A binder for the large ribosomal subunit protein uL18 faced a chemically mixed surface. The site combined β-strands bearing aromatic and polar side chains with loops rich in charge, so a helical partner had to cover nonpolar patches while satisfying the polar groups it shielded from water.

The target sequence was: MITKVDRNAVRKKRHARIRKKIFGTTERPRLSVFRSNKHIYAQIIDDTKSATIVSASTLDKEFGLDSTNNIEAAKKVGELVAKRALEKGIKQVVFDRGGYLYHGRVKALADAAREAGLEF

The starting design, an 89-residue minibinder, was: SERERLERRKRYLIRRIKELIEELKELIRKAESEGDYENARRYRNMLWFMYDALKAAKNRDYEFLKKRIKHIEDAVEDAEEFIRRARSQ

Backbone model:
């Protein structure tokens, strides 16, 4: 006999194993980073609502740089997302490096966000 | 002409991004129905990125679009690969 409880428990165990420990609340949302070959992108997310509060990326008009894949681009994205968060009254975040090493562009984004006034 | 070619690329990108948005919404619904909330939030991050790409592609400033259209095309390719990988799991 296969019960729905057994299937649900298997899904929850698999989900818990995949789900990382980093979770953003309304009071302390999650600063999430996405990095591709040519782009870096940041979001501040309220995980309790599954909602993005603000974002910034190399596609923004306010980004202003020609290059999108270097340390300076990452700094601009970090600065921009932090300024947008502060305009909405968000000072504290939980940083989610998205499985990337805390190095290079990811670190540069985080450092710039801290310098702009975000705490994490 | 260069302007006509850019407008054709722009129209293609807008259509393609809208298609990718719908594909991501489906992936999110499926992941949520299965209790796979970690993947659902990864898919939601990409969905938000596609909304930003759509906004950029719809920008009426010709000089902005001319400078950025390659980056928008790259973002679409990133999303296509992301979805392909998500569906192969």
């Amino acid at each position: 006999m296969i019960t729905k409880v057994d299937r649900n428990a298997v899904r929850k165990k698999r989900h818990a194993r995949i789900r990382k420990k980093i979770f953003g609340t309304t009071e302390r949302p999650r600063l999430s980073v996405f990095r591709s070959n040519k782009h870096i992108y940041a979001q501040i997310i309220d995980d309790t609502k599954s909602a993005t509060i603000v974002s910034a990326s190399t596609l923004d008009k306010e980004f202003g740089l020609d290059s999108t894949n270097n340390i300076e681009a990452a700094k601009k994205v970090g600065e921009l997302v932090a300024k947008r968060a502060l305009e909405k009254g968000i000072k504290q975040v939980v940083f989610d490096r998205g499985g990337y090493l805390y190095h290079g562009r990811v670190k540069a984004l985080a450092d710039a966000a801290r310098e702009a006034g975000l705490e994490f | 002409s260069e302007r006509e070619r850019l407008e054709r690329r722009k129209r293609y990108l807008i259509r393609r991004i809208k298609e990718l948005i719908e594909e991501l919404k489906e992936l999110i619904r499926k992941a949520e129905s299965e209790g796979d909330y970690e993947n659902a939030r990864r898919y939601r991050n990409m969905l938000w990125f596609m909304y930003d790409a759509l906004k950029a592609a719809k920008n009426r400033d010709y000089e902005f679009l001319k400078k950025r259209i390659k980056h928008i095309e790259d973002a679409v390719e990133d999303a296509e690969e992301f979805i392909r990988r998500a569906r192969s799991q």

Structures and outcomes alike were computed, and no effect on binding was measured in an experiment.

At the outset, the binder's second helix lay against the strands, with M46 on target F34, W48 on target T52, and F49 and D52 on target Y41. Its third helix met the loops, placing H71 against target H39 and D78 against target S36. Each design below was built from the best design so far and compared with it. Swaps always refer to binder residues.

With H71N, in the third helix, the modelled interface improved. The histidine had rested against target H39 and T68, with a backbone hydrogen bond to H39. Asparagine stayed against H39 and bonded to the backbone of target T58, while binder D74 and D78 gained hydrogen bonds to target H39 and Y41. A compact amide may have fitted this polar junction better than a ring. The swap was carried forward.

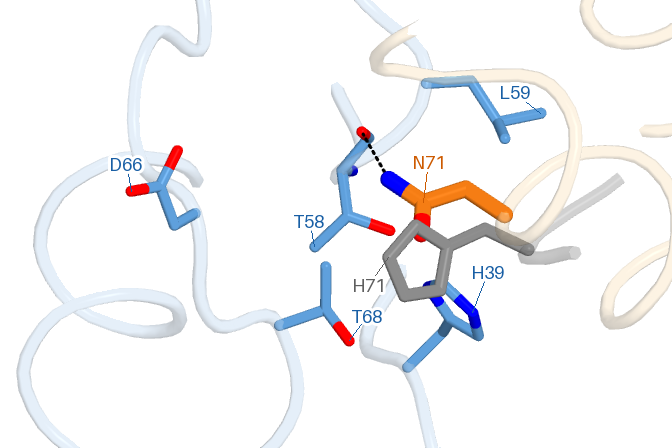
H71N is shown with target H39, T58 and T68, with the old side chain gray, the new one orange and target residues blue, as in all the close-ups. Dashes in these pictures mark polar contacts in a single prediction; the discussion ignores those that don't recur across predictions.

R41P, in the second helix, made the modelled interface deteriorate. Although close to the positive target R30, the arginine had formed salt bridges with target D47 and D96 and a hydrogen bond to the backbone of I22. Proline only grazed target K21. The loss of that network was a likely cause, and proline, which lacks a backbone NH, may also have strained the helix.

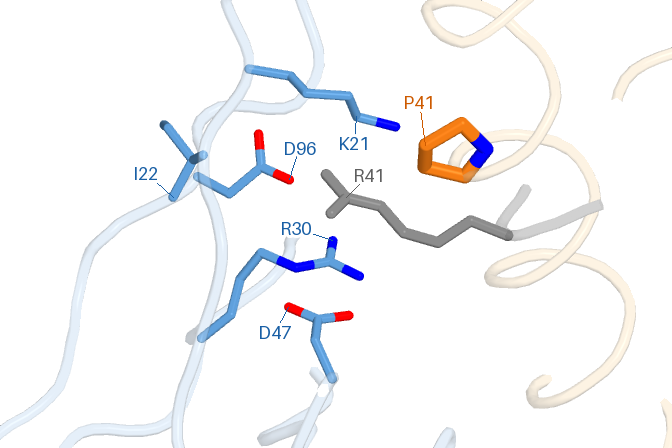
R41P is shown with target I22, R30, D47 and D96.

The modelled interface also deteriorated with N45H, one turn along the same helix. Histidine preserved the backbone hydrogen bond to target Q43 and added contact with target S32, but binder D74 lost its bond to target H39. The ring may have been an awkward fit against the strands, though the local contacts showed no clear fault.

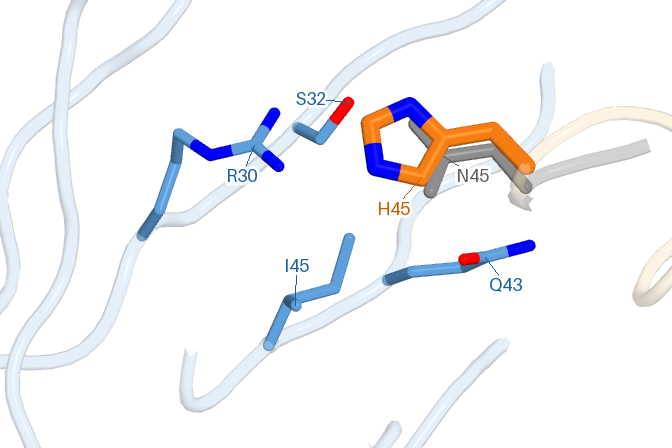
N45H is shown with target S32 and Q43.

E38I+M46L+R68S brought a deterioration of the modelled interface. In the second helix, isoleucine gave up the glutamate's salt bridge to target K21, while leucine touched target F34 as methionine had. In the third, serine lost the arginine's hydrogen bond to the backbone of target L65. Removing long polar side chains plausibly cost more than it returned, but no single swap could be blamed.

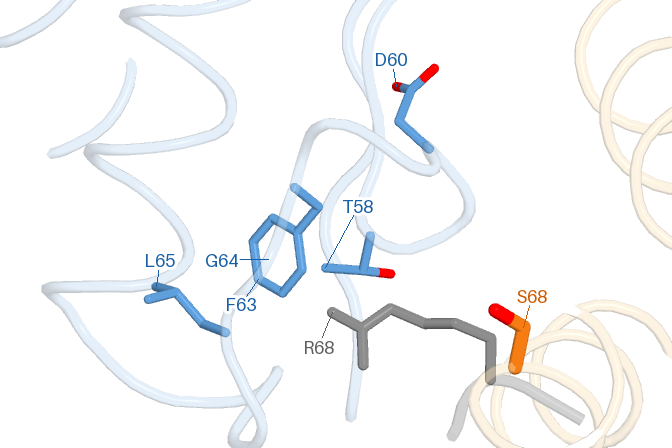
R68S is shown with target T58, D60, F63 and L65.

N45G left the modelled interface essentially unchanged. The hydrogen bond to target Q43 came from the binder's backbone, so glycine could still make it, and elsewhere some polar contacts formed as others broke. The asparagine side chain apparently contributed little. The design was not adopted.

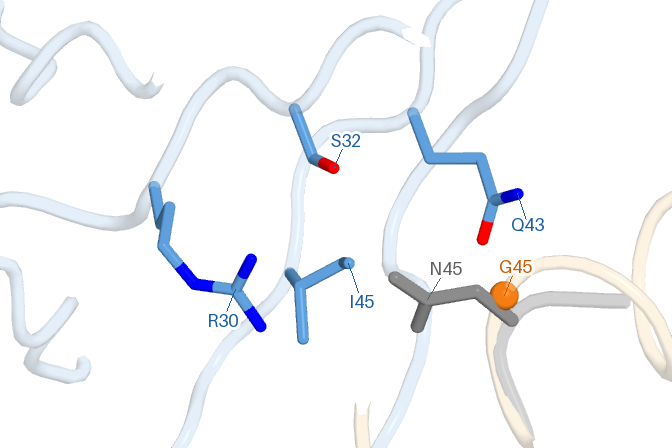
N45G is shown with target R30, S32 and Q43.

Under R41E+R44I, both in the second helix, the modelled interface deteriorated and the binder shifted on the target. Glutamate paired with target R30, but sat near the negative D96 and lost the arginine's bonds to target I22, D47 and D96. Isoleucine lost the contact that R44 had made with target S50. Although the swaps were not separated, the result suggested that matching one nearby charge could not replace the wider network.

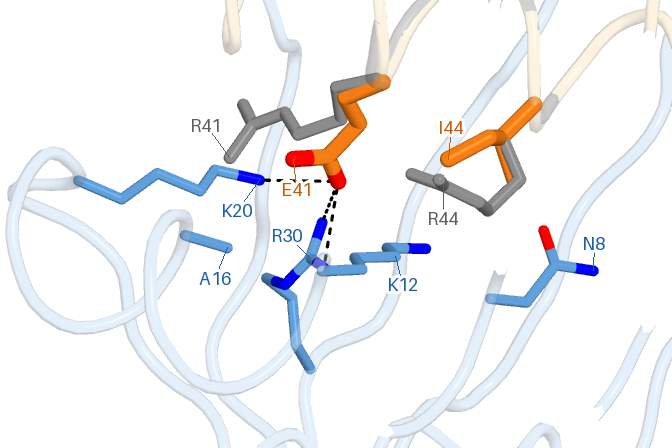
R41E+R44I is shown with target K12, K20 and R30, the old binder laid onto the new pose.

W48F+K67H caused the modelled interface to deteriorate. The broad tryptophan ring in the second helix had covered target I45, S50, A51 and T52, of which phenylalanine retained only T52. In the third helix, histidine lost the lysine's faint contact with target D66, and binder R41 also let go of target D47. Either swap could have been responsible.

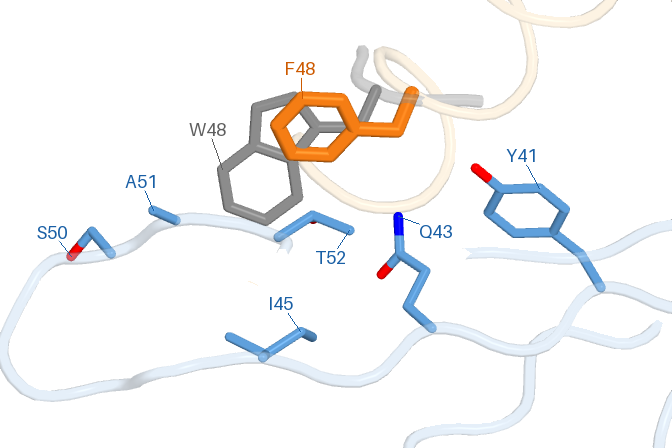
W48F is shown with target I45, S50, A51 and T52.

N45I improved the modelled interface. The backbone bond to target Q43 persisted, and binder W48 now leaned on Q43 as well. Isoleucine may have offered a better nonpolar fit to the strands than asparagine or histidine, although the small change in contacts explained little. It joined N71 in the best design so far.

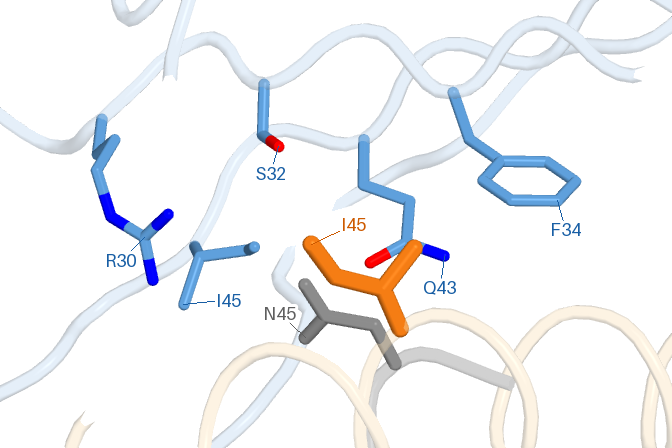
N45I is shown with target S32, F34, Q43 and I45.

After W48M, the modelled interface held steady. Methionine kept the contacts with target Q43 and T52 but released target I45, S50 and A51, while binder R41 gained contact with target K21. A flexible nonpolar chain seemed sufficient here, implying that the full spread of the indole was dispensable. Tryptophan nevertheless stayed.

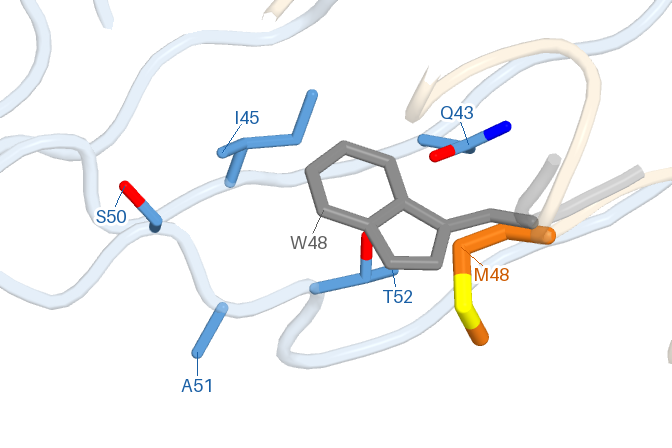
W48M is shown with target Q43, I45, S50, A51 and T52.

I45N+D52V made the modelled interface deteriorate sharply. The restored asparagine touched target F34 and hydrogen-bonded to Q43. Further along the second helix, valine exchanged the aspartate's hydrogen bond to target S55 for contact with L59, and binder R44 and W48 both withdrew from target S50. Undoing the earlier gain at position 45 probably accounted for some of the decline, and the branched valine may have added to it by seating the helix poorly.

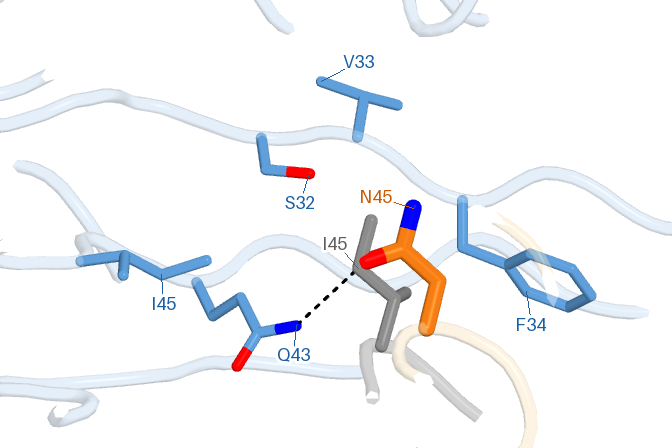
I45N is shown with target S32, F34 and Q43.

The modelled interface deteriorated with F49Y+D52N+A53V, a cluster in the second helix. Tyrosine stayed on target Y41 and hydrogen-bonded to H39, but left L59, which the new valine now met more fully than alanine had. Asparagine only brushed target S55, where aspartate had made a hydrogen bond. Binder R44 and W48 again lost target S50, so the added bulk may have displaced the helix.

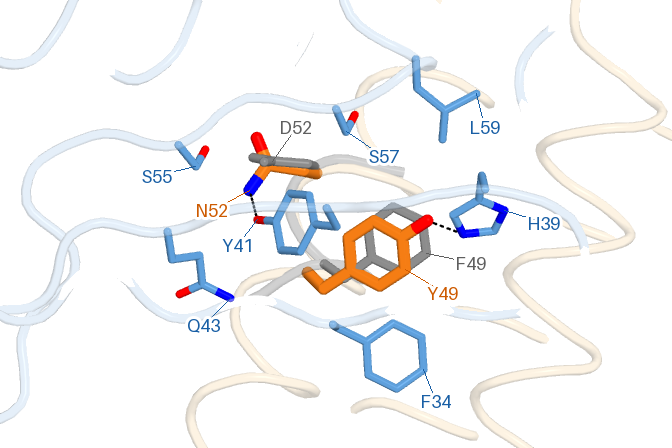
F49Y and D52N are shown with target H39, Y41, S55 and L59.

R68F likewise led to a deterioration in the modelled interface. Arginine had lain against target F63 and donated a hydrogen bond to the backbone of L65, whereas phenylalanine merely skimmed target residues T58 to K61. Binder W48 lost contacts too. This loop appeared to suit a long, flexible donor that could reach its backbone carbonyls.

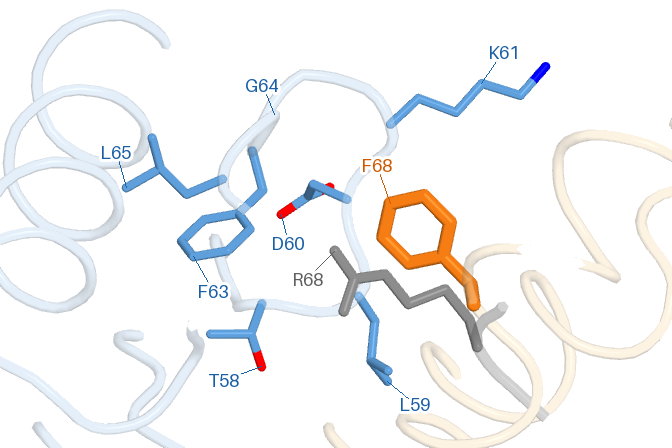
R68F is shown with target T58, L59, D60, K61, F63 and L65.

Q89E, at the binder's C-terminus, made no appreciable difference to the modelled interface. Glutamine had no lasting contact with the target, and glutamate came only fleetingly against target N8. A charge this peripheral presumably remained in water, and the swap was set aside.

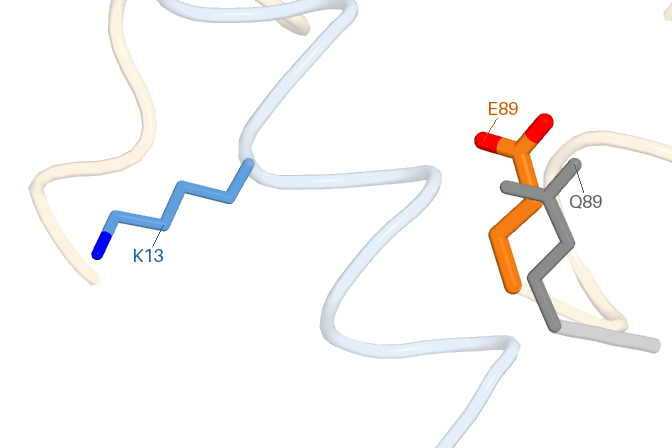
Q89E is shown with target K13.

When N71I was introduced, the modelled interface deteriorated. Isoleucine kept the contact with target H39 and added T68, while binder R68 gained a bond to the backbone of target T58, so the contacts alone did not explain the decline. The original histidine had also touched T68 and fared worse than asparagine, which hinted that a small polar side chain suited this spot best.

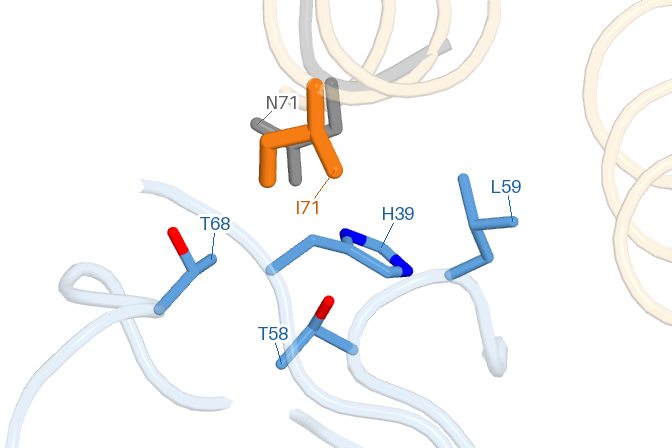
N71I is shown with target H39, T58 and T68.

With W48F+R68K, the modelled interface improved. Phenylalanine covered less than tryptophan, retaining target Q43 and T52. Lysine gave up the arginine's bond to target L65, but lay against L59 and hydrogen-bonded to the backbone of T58, D60 and F63, as an ammonium group can among converging carbonyls. That fit was a plausible source of the gain, but lysine was never tested alone, and W48F had earlier been part of a decline with a different partner and background. Both swaps were kept.

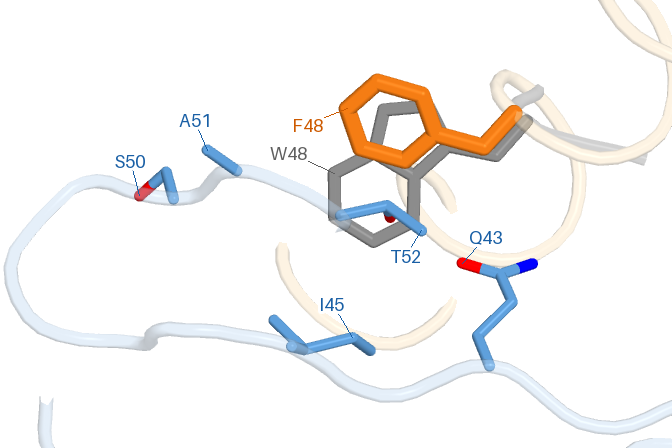
W48F is shown with target Q43, I45, S50, A51 and T52.

I45G+F49A+D52A improved the modelled interface further. Glycine lost the bond to target Q43 and the contact with target I45, only brushing F34. A49 kept the phenylalanine's contact with target Y41 but released L59, and A52 traded the hydrogen bond to target S55 for contact with Y41. Elsewhere, binder D61 formed a salt bridge with target K61 and N71 a backbone bond to target H39, while K68 lost its bonds to target D60 and F63. Small side chains may have let the helix settle around the tyrosine without burying an acid. The three swaps were carried forward together, their separate effects unresolved.

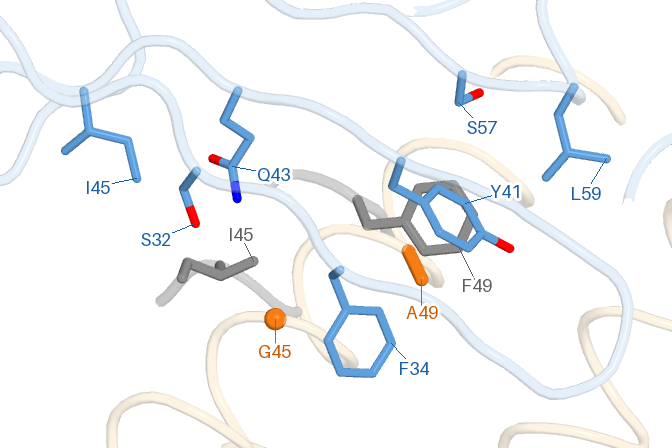
F49A and I45G are shown with target F34, Y41, Q43 and L59.

The modelled interface stayed about level with E77A, in the third helix. The glutamate had been in marginal contact with target K38, and alanine made none. Binder D74 lost its salt bridge to K38, but binder K70 also moved clear of that positive charge, so the effects may have cancelled. Glutamate was retained.

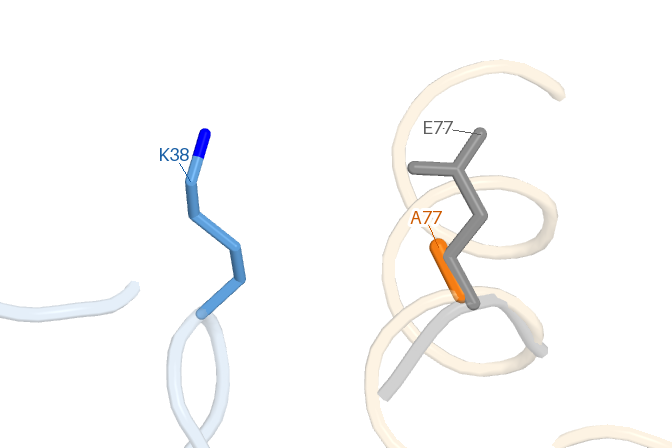
E77A is shown with target K38.

Y37I+E38D+E77D also left the modelled interface much as it was. Neither Y37 nor E38 had a persistent target contact at this stage. Their replacements both reached target K21, isoleucine by nonpolar contact and aspartate through a salt bridge, while the shorter D77 fell away from target K38. Such contacts at the rim probably competed with water for little net gain, and none of the swaps was kept.

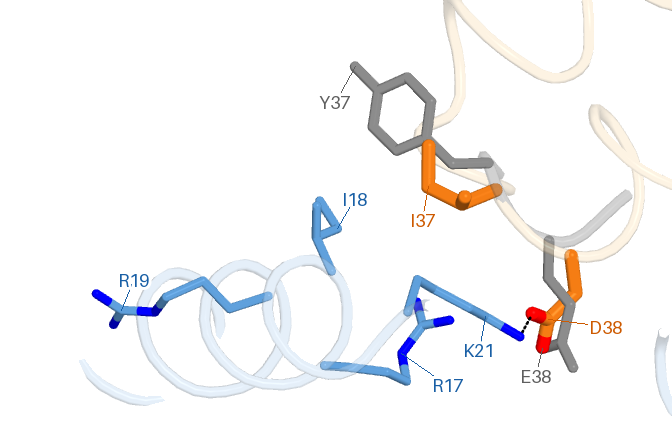
E38D and Y37I are shown with target R17, R19 and K21.

With Y37H+A49V, the modelled interface deteriorated severely. Position 37 stayed clear of the target with either side chain. Valine touched target Y41 as alanine had, but binder A52 lost that ring, and the bonds from binder D61 to target K61 and from N71 to target H39 disappeared, despite some new contacts elsewhere. The branched valine may have propped the helix away from its closer fit, although it was not tested apart from Y37H.

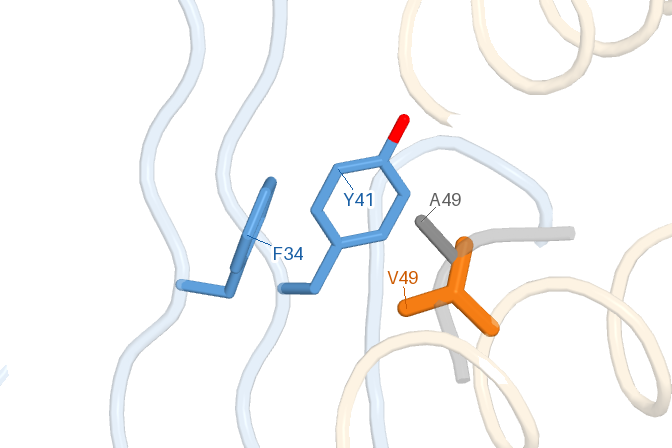
A49V is shown with target F34 and Y41.

The best design overall was the one reached with I45G+F49A+D52A. It differed from the start by N45G+W48F+F49A+D52A+R68K+H71N, and its modelled interface was greatly improved and confidently predicted.

Its sequence was: SERERLERRKRYLIRRIKELIEELKELIRKAESEGDYENARRYRGMLFAMYAALKAAKNRDYEFLKKKIKNIEDAVEDAEEFIRRARSQ

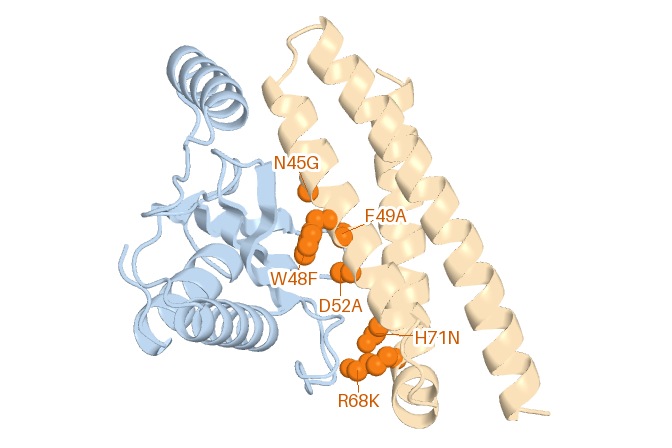
The whole final complex is shown with the target pale blue, the binder pale orange and the side chains that differ from the start as orange spheres.

For this target, the predictions favored a second helix that fitted closely against the strands. Binder G45, A49 and A52 worked as a set of small residues, with the alanines against target Y41. Position 48 took a nonpolar side chain, finally a phenylalanine against target Y41, Q43 and S55, while M46 and F82 covered target F34. R41 supplied a long, positive side chain that reached target D47, D96 and the backbone of I22, despite the nearby R30.

Along the loops, the predictions favored polar partners: a compact asparagine at binder position 71 against target H39, and a flexible donor such as lysine at 68. Binder D74 paired with target K38, D78 bonded to target S36 and the backbone of N37 and K38, and D61 and F64 met target K61, though these four binder positions were never varied.

The predictions argued against proline at binder position 41, histidine at 45, phenylalanine at 68 and isoleucine at 71. Less certainly, because they came with other swaps, they also disfavored glutamate at 41 and valine at 49 or 52. Changes at positions 77 and 89, and added contacts with target K21, brought no predicted benefit.